# Shaping a minibinder against a Nocardia DUF4254 protein

Target, a DUF4254 domain-containing protein from Nocardia: MNNTCPDPYPLPGKDLLLAACRGMPMLDPTHPMLDAAAELAKVHETREVTATCDGVKLALRRMELIRVIDEWIAQVAPPPFPAATLHTETVGQIVDRLAQLTNQTFIALAHAPADLYQDSWARLWDLASGYQDLIDELHNRTRRLPSTFLDLW

Starting binder, 76 residues: ALQFLEDKFSPDQRRVILQAAWFVQLYYGGAPEEVMKREFLKAVELFAEANGVDLDLSSLTDEIVDRIVRIISRPN

Folding the sequences together gives this model.
């Protein structure tokens, strides 16, 4: 009876996050973080097809989605122990990079040679594994997150 | 990696096939190839329906499926 059930805490594992980034059907379509990740992936996909450099609206939406993730994490993550190690990025920043790399890996699947695809997949998987390690350590209170650059107050 | 699909499938059909391939690599990478083939065909059917894309599974010949599964297989 050491841990209760595995997650009312709400941080999705890497597999669900990556599936959301690809727009796959999801069993929990109302999850705030999965919804934000899916929209981030669409933002990155739209940036790839925009012919101009005009991405101000897309950049602002990207920043808002990162903030949405970080605000949700702040509400649900347990407070860290005093000795917890400071992490270098926020969860929203990591999800943003996962969404971007997911889009790049999907483009490689469609258009790049197989070895370049496999390299891109390996980098995506490494980042996703790092995300999984981070959320595990947030859960056990041994890691703490930096202030976001979007936290203006 | 899957450019060879361009001659046989519409853009919408290709998107479904690419999503299914990516899904199988995510959840079944490292499984035996027979399992990956089965799950790939199931995923194509699911994503085609979810996206409203008409895609006849018989057009995914064994040769096409084998090529896709070999590309998305990963060592564990």
């Amino acid at each position: 009876m050491n841990n209760t059930c595995p997650d009312p805490y709400p941080l999705p594992g890497k597999d669900l996050l990556l599936a959301a980034c690809r727009g796959m059907p999801m069993l929990d379509p109302t999850h705030p973080m999965l919804d934000a990740a899916a929209e981030l992936a669409k933002v990155h996909e739209t940036r790839e097809v925009t012919a101009t450099c005009d991405g101000v609206k897309l950049a602002l939406r990207r920043m808002e989605l990162i903030r949405v993730i970080d605000e949700w994490i702040a509400q649900v993550a347990p407070p860290p122990f005093p000795a917890a190690t400071l992490h270098t990025e926020t969860v929203g920043q990591i999800v943003d990079r996962l969404a971007q790399l997911t889009n790049q890996t999907f483009i490689a699947l469609a258009h790049a040679p197989a070895d370049l695809y496999q390299d891109s997949w390996a980098r995506l998987w490494d980042l996703a594994s790092g995300y999984q390690d981070l959320i595990d350590e947030l859960h056990n209170r041994t890691r703490r997150l930096p202030s976001t650059f979007l936290d203006l107050w | 990696a899957l450019q060879f699909l361009e001659d046989k499938f519409s853009p919408d059909q290709r998107r479904v096939i690419l999503q299914a391939a990516w899904f199988v690599q995510l959840y079944y990478g490292g499984a035996p190839e027979e399992v990956m083939k089965r799950e790939f065909l199931k995923a194509v059917e699911l994503f085609a329906e979810a996206n409203g894309v008409d895609l006849d599974l018989s057009s995914l010949t064994d040769e096409i499926v084998d090529r896709i599964v070999r590309i998305i297989s990963r060592p564990n």

The target's site is mostly helical. The binder's N-terminus lies against target Ala108, Leu109 and Ala112, while its second helix covers target Leu18, Arg22, Phe106, Tyr117, Trp121 and the loop residue Met24. All structures and binding effects here are computed and would need experimental confirmation.

Each mutant carries binder substitutions made on the working design, the best so far, and is compared with it.

## Ala21→Met + Phe23→Leu

Q: Would this pair change predicted binding?

A: Yes, it weakens. Met21 rests more fully on target Leu109, and Leu23 still meets target Met24, but binder Ala1 loses its backbone hydrogen bond to target Ala108. The starting design stays.

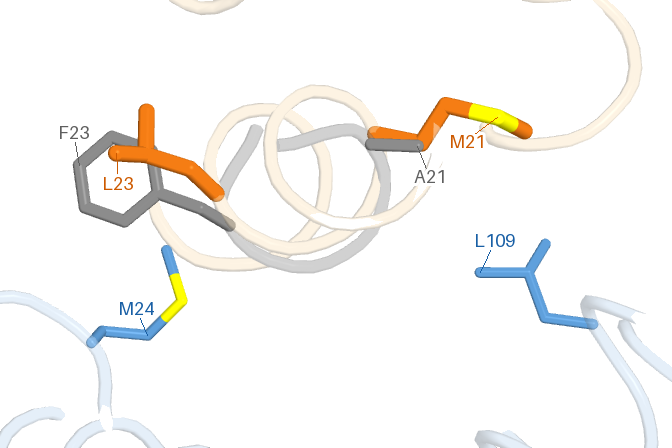
Phe23→Leu and Ala21→Met near target Met24 and Leu109, with old side chains gray, new ones orange and target residues blue. In every panel, a dashed line is a polar contact in that particular model; the text goes by what most predictions agree on, which may be fewer bonds.

## Ile71→Tyr + Ser73→Leu

Q: Do these substitutions help or hurt predicted binding?

A: They hurt. Near the binder's C-terminus, position 71 trades a hydrogen bond with target Gln118 for bonds to the backbone of target Ala108 and Ala112, apparently displacing binder Ala1. Leu73 makes no lasting contact.

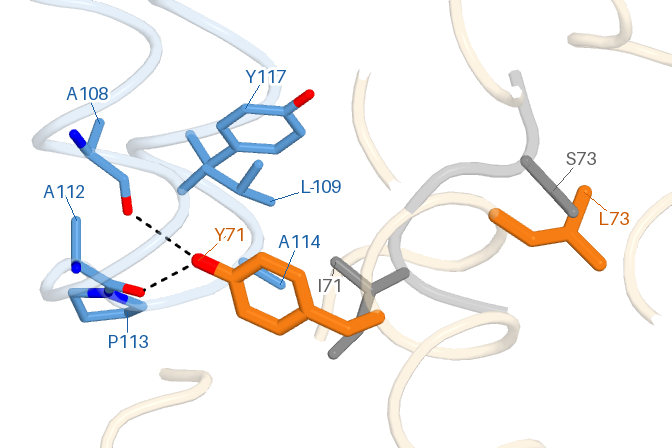
Ile71→Tyr and Ser73→Leu, with target Ala108, Leu109, Ala112 and Tyr117.

## Arg15→Glu + Gln25→His

Q: Hypothetically, would this mutant bind worse or better?

A: Far better, as predicted, and it becomes the working design. Position 15 reverses charge and switches its salt bridge from target Glu45 to Arg22. His25 hydrogen-bonds to both target Tyr117 and Trp121, where glutamine bonded only to Tyr117. A polar ring plausibly suits these aromatics, though neither substitution is isolated.

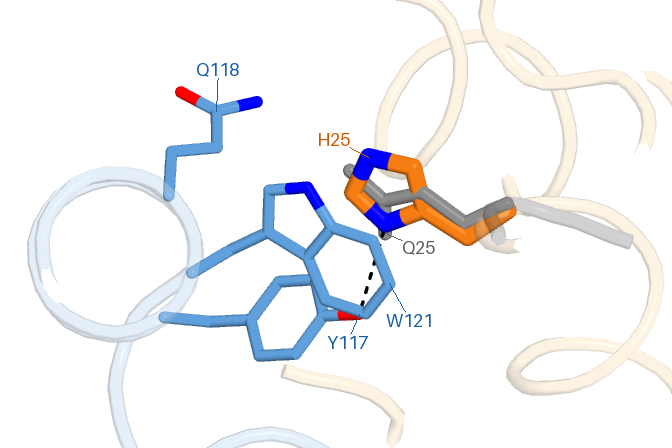
Gln25→His with target Tyr117, Gln118 and Trp121.

## Ala1→Ile + Leu26→His

Q: Would these substitutions alter predicted binding?

A: Yes, it becomes much weaker. Ile1 loses backbone bonds to target Ala108 and Ala112 as the N-terminus shifts toward target Ala110. His26 bonds to target Asp15 but leaves Ala19, putting a polar ring in largely nonpolar surroundings.

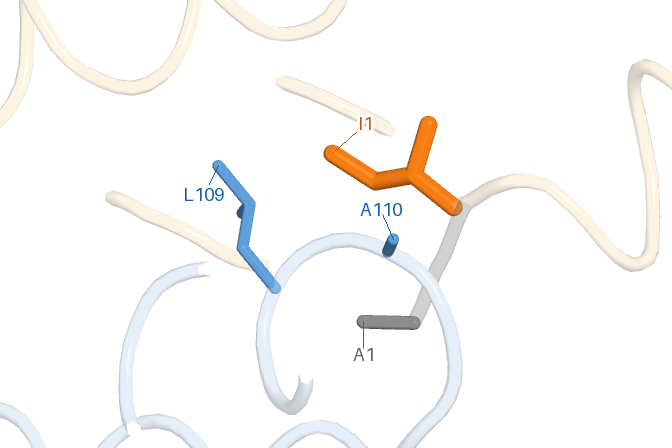
Ala1→Ile near target Leu109 and Ala110, with the old binder laid onto the new pose.

## Leu2→Phe + Leu18→Pro

Q: Does this pair help or hurt in the model?

A: It hurts greatly. Phe2 adds a backbone bond to target Ala110, but Pro18 keeps only Phe106 of leucine's target partners, losing Leu109 and Ala110. Proline lacks an amide hydrogen and may also distort the second helix.

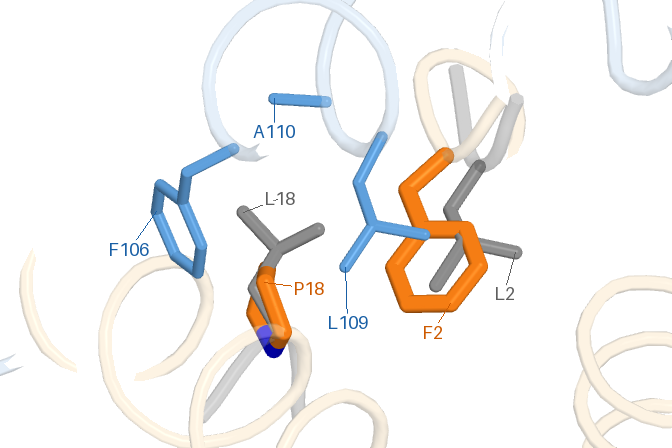
Leu2→Phe and Leu18→Pro with target Phe106, Leu109 and Ala110.

## Gln19→Asn + Trp22→Phe

Q: Would predicted binding be worse or better?

A: Better, giving a new working design. Where glutamine only grazed the target, Asn19 hydrogen-bonds to its Arg22 and rests on Phe106. Phe22 gives up target Thr102, Thr105 and Leu124 but keeps Arg22, Met24, Phe106, Leu109 and Trp121, so a smaller ring seems sufficient.

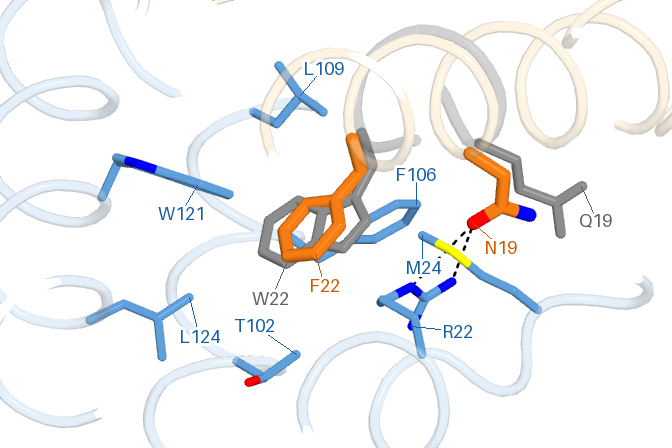
Trp22→Phe and Gln19→Asn with target Arg22, Met24, Phe106 and Trp121.

## Glu15→Gln + Leu18→Lys + Phe47→Leu + Ile72→Met

Q: Would this mutant be expected to bind differently?

A: Yes, far more weakly. Gln15 loses the salt bridge to target Arg22. Lys18 leaves target Leu109 and brings charge to a hydrophobic patch, a plausible cost. Leu47 still touches target Pro25, and Met72 settles on target Tyr117.

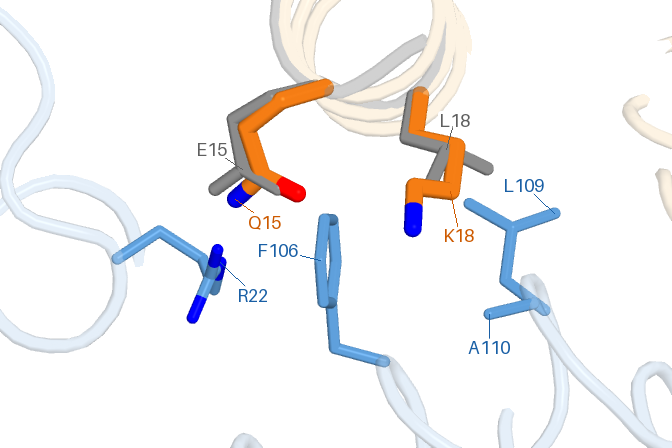
Leu18→Lys and Glu15→Gln with target Arg22, Phe106, Leu109 and Ala110.

## Glu6→Asp + Leu57→Val

Q: Do these shorter side chains help or hurt predicted binding?

A: Neither, so the working design stays. Glu6 only brushes target His111, and Asp6 has no lasting partner. Loop position 57 makes no sustained target contact either way.

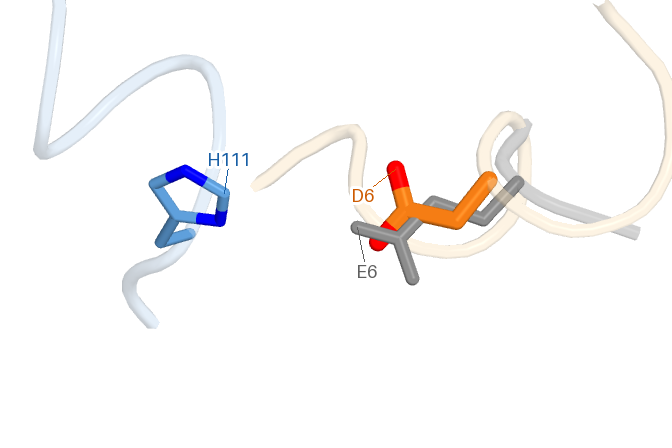
Glu6→Asp near target His111.

## Leu18→Trp + Tyr27→Met

Q: Hypothetically, would this pair make binding worse or better?

A: Neither, by prediction, and it is not kept. Trp18 holds target Phe106 and Ala110 while exchanging Leu109 for His111, suggesting room for a large hydrophobic ring. Met27 loosens tyrosine's contact with target Asp15.

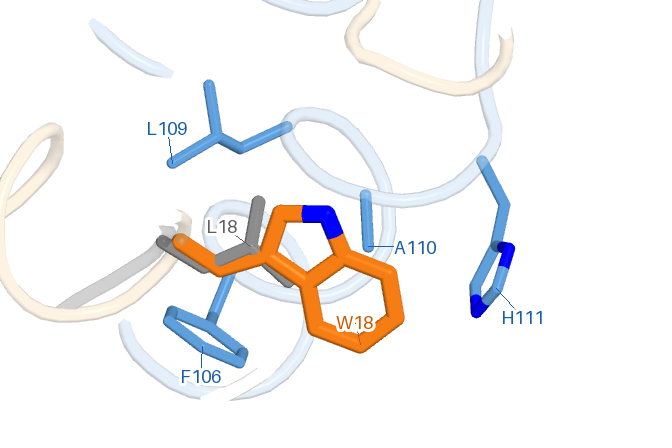
Leu18→Trp with target Phe106, Leu109, Ala110 and His111.

## Leu2→Phe + Glu6→Asp + Leu18→Ile + Phe23→Trp

Q: Would these substitutions shift predicted binding?

A: Yes, sharply downward. Ile18 and Trp23 keep their predecessors' partners, Asp6 stays clear, and Phe2 again bonds to target Ala110. Binder Ala1 loses its bond to target Ala108, and binder Ile71 leaves target Tyr117, but these small changes hardly explain so large a drop.

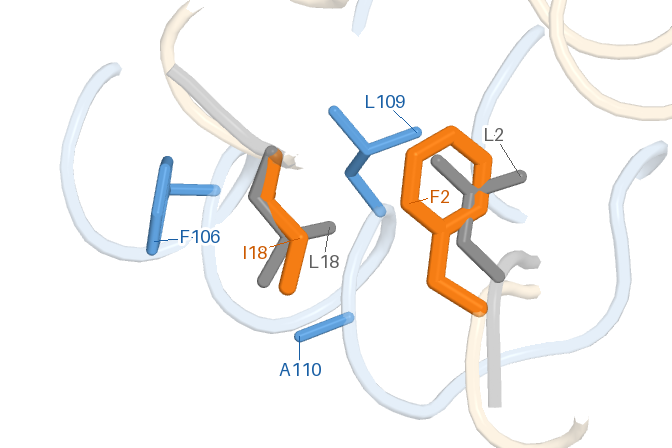
Leu18→Ile and Leu2→Phe with target Phe106, Leu109 and Ala110.

## Glu15→Asp + Leu46→Glu

Q: Does this mutant help or hurt modelled binding?

A: Neither, and it is set aside. The shorter Asp15 loses target Arg22 and Phe106, while position 46 remains off the interface. The salt bridge therefore looks dispensable, although a new bond from binder Arg74 to target Gln118 may compensate.

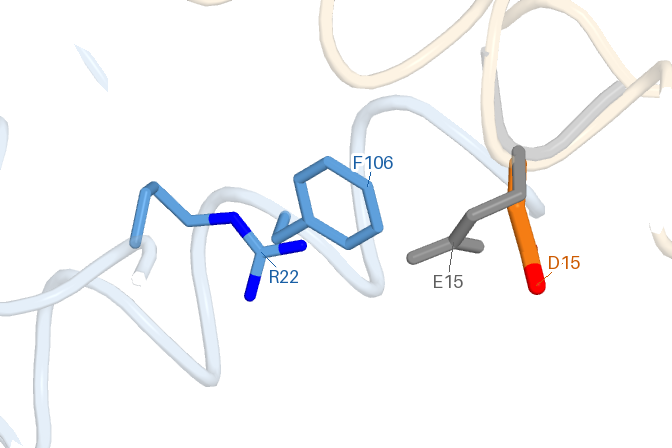
Glu15→Asp with target Arg22 and Phe106.

## Asn19→Glu + His25→Ile

Q: Would this pair be expected to bind worse or better?

A: Far worse. Despite its complementary charge, Glu19 loses the hydrogen bond to target Arg22. Ile25 still touches target Trp121, but its hydrocarbon side chain cannot replace histidine's bonds to that residue and Tyr117.

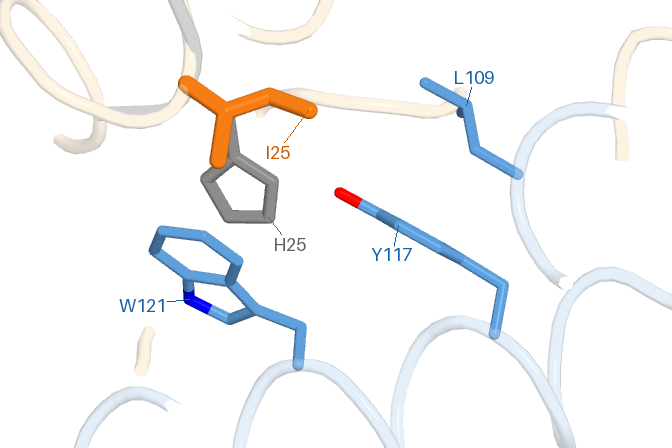
His25→Ile with target Leu109, Tyr117 and Trp121.

## Ala1→Val + His25→Leu

Q: Would these substitutions change predicted binding?

A: Yes, it is far weaker. Val1 preserves the backbone bonds and adds contact with target Pro113 and Tyr117. Leu25 forfeits histidine's hydrogen bonds, making it the likelier cause. Binder Phe22 also leaves target Trp121, and binder Glu15 loses its salt bridge.

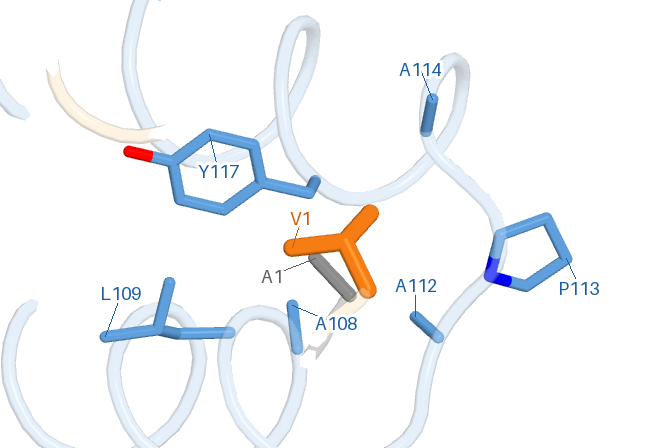
Ala1→Val with target Ala108, Leu109, Ala112, Pro113, Ala114 and Tyr117.

## Phe22→Ile + Ile72→Pro

Q: Does this pair help or hurt in the prediction?

A: It hurts severely, and the binder can no longer be placed reliably, so new contacts are unknown. Isoleucine removes the central aromatic ring, while proline may disrupt the fourth helix, where Ile72 only skims target Leu109 and Tyr117.

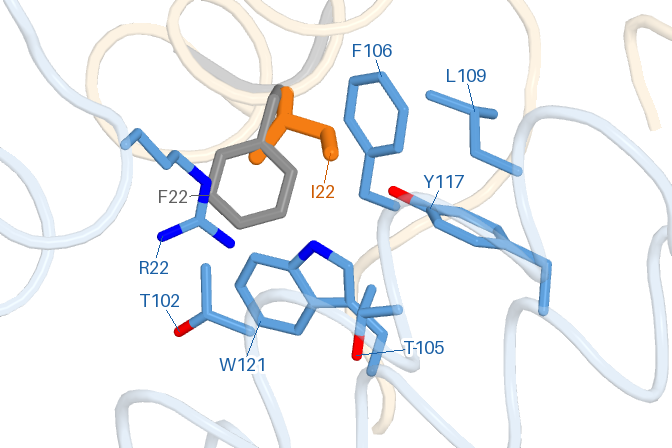
Phe22→Ile with target Arg22, Phe106, Leu109 and Trp121.

## His25→Leu + Tyr27→Lys

Q: Hypothetically, would this mutant bind worse or better?

A: Worse, the model predicts. Leu25 lies against target Tyr117 and Trp121 without hydrogen-bonding, suggesting that nonpolar contact alone falls short. Lys27 loses tyrosine's contact with target Asp15 and forms no salt bridge.

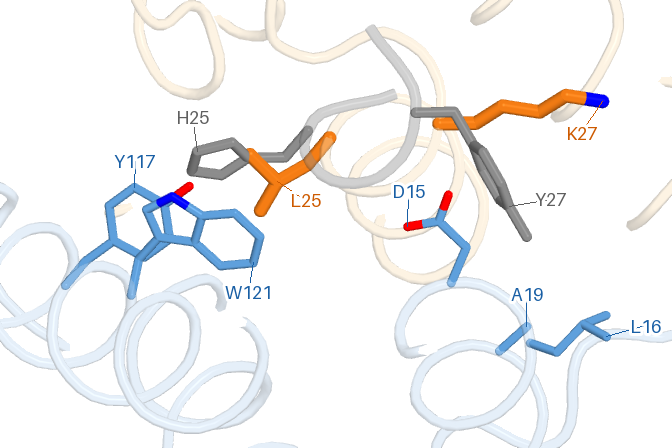
His25→Leu and Tyr27→Lys with target Asp15, Ala19, Tyr117 and Trp121.

## Ala1→Leu + His25→Leu + Leu26→Phe + Tyr27→Asn

Q: Would these substitutions affect predicted binding?

A: Yes, it falls steeply. Leu1 loses the backbone bond to target Ala108, and Leu25 again lacks histidine's bonds. Phe26 gives up target Asp15 and Ala19, and Asn27 scarcely reaches that aspartate. The losses cannot be apportioned.

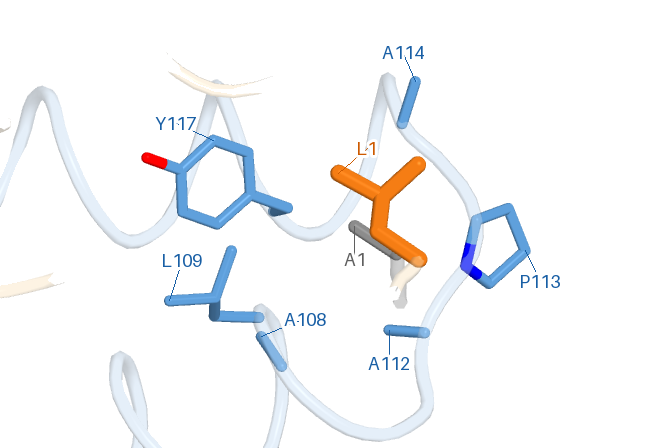
Ala1→Leu with target Ala108, Leu109, Ala112 and Tyr117.

## Gln3→Asn + Leu18→Tyr + Leu26→Gln + Ile72→Thr

Q: Does this combination help or hurt predicted binding?

A: It hurts greatly. Asn3 keeps the backbone bond to target Ala110, and Thr72 remains peripheral. Tyr18 leaves target Leu109, though tryptophan did so without net cost. Polar Gln26 is more suspect, trading target Asp15, Ala19 and Trp125 for Trp121.

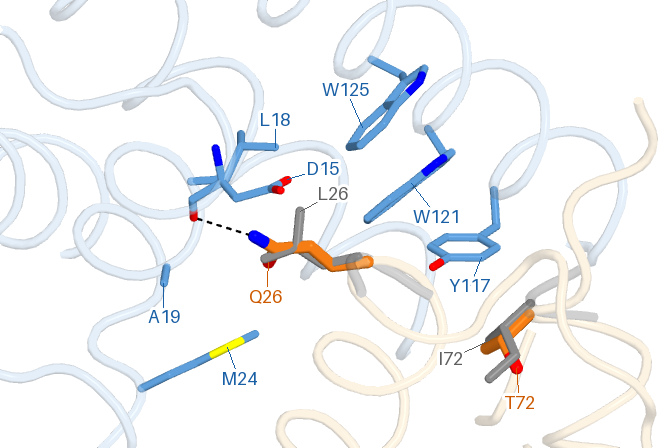
Leu26→Gln and Ile72→Thr with target Leu18, Ala19, Tyr117, Trp121 and Trp125.

## Gln3→Ser + Phe23→Tyr + Tyr27→Phe + Met36→Gln

Q: Would this mutant be predicted to bind worse or better?

A: Better, and it becomes the working design. Ser3 keeps the backbone bond to target Ala110, Tyr23 stays on target Met24, and position 36 remains off the interface. Phe27 adds target Ala19 to its Asp15 contact, perhaps a better nonpolar fit, but no substitution can be credited alone.

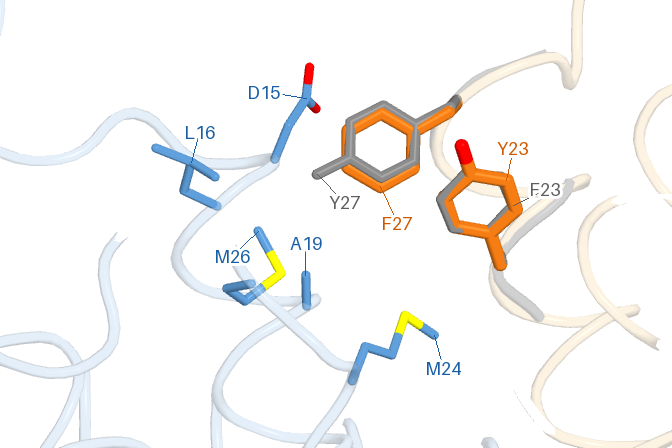
Tyr27→Phe and Phe23→Tyr with target Asp15, Ala19 and Met24.

## The resulting design

The best design overall carries Gln3→Ser + Arg15→Glu + Gln19→Asn + Trp22→Phe + Phe23→Tyr + Gln25→His + Tyr27→Phe + Met36→Gln. It is predicted to bind far better than the start, with a confidently modelled interface.

Final binder: ALSFLEDKFSPDQREVILNAAFYVHLFYGGAPEEVQKREFLKAVELFAEANGVDLDLSSLTDEIVDRIVRIISRPN

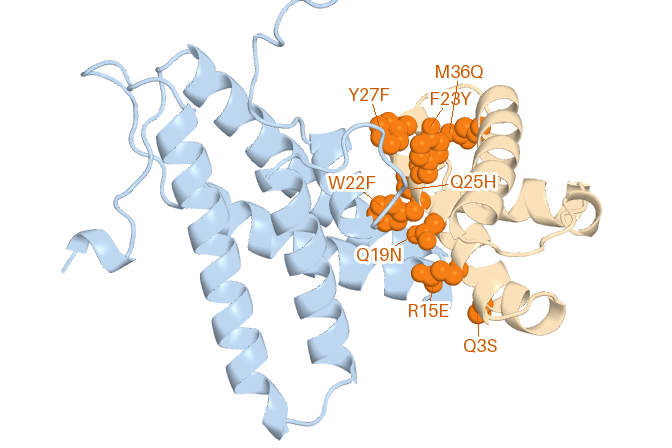
The whole final complex, with the target pale blue, the binder pale orange and side chains that differ from the start as orange spheres.

## What this target wants

The predictions favor an N-terminus whose backbone bonds to target Ala108, Leu109, Ala110 and Ala112, with Ala1 and Leu2 retained. On the binder's second helix, they favor a hydrophobic residue at 18 against target Phe106, asparagine at 19 bonding to target Arg22, and phenylalanine at 22 between target Met24, Leu109 and Trp121. Histidine at 25 suits target Tyr117 and Trp121, and every mutant replacing it is predicted to bind more weakly.

At the edges, they favor an aromatic at 23 on target Met24, with Leu26 and Phe27 around target Ala19. Binder Phe47 covers target Met24 and Pro25, and binder Ile71 bonds to target Gln118. Position 15 accepts either acidic residue.

The predictions discourage aliphatic side chains at 25, polar ones at 26, lysine at 18, tyrosine at 71 and proline within helices. Because substitutions always come in groups, each positional preference remains an inference.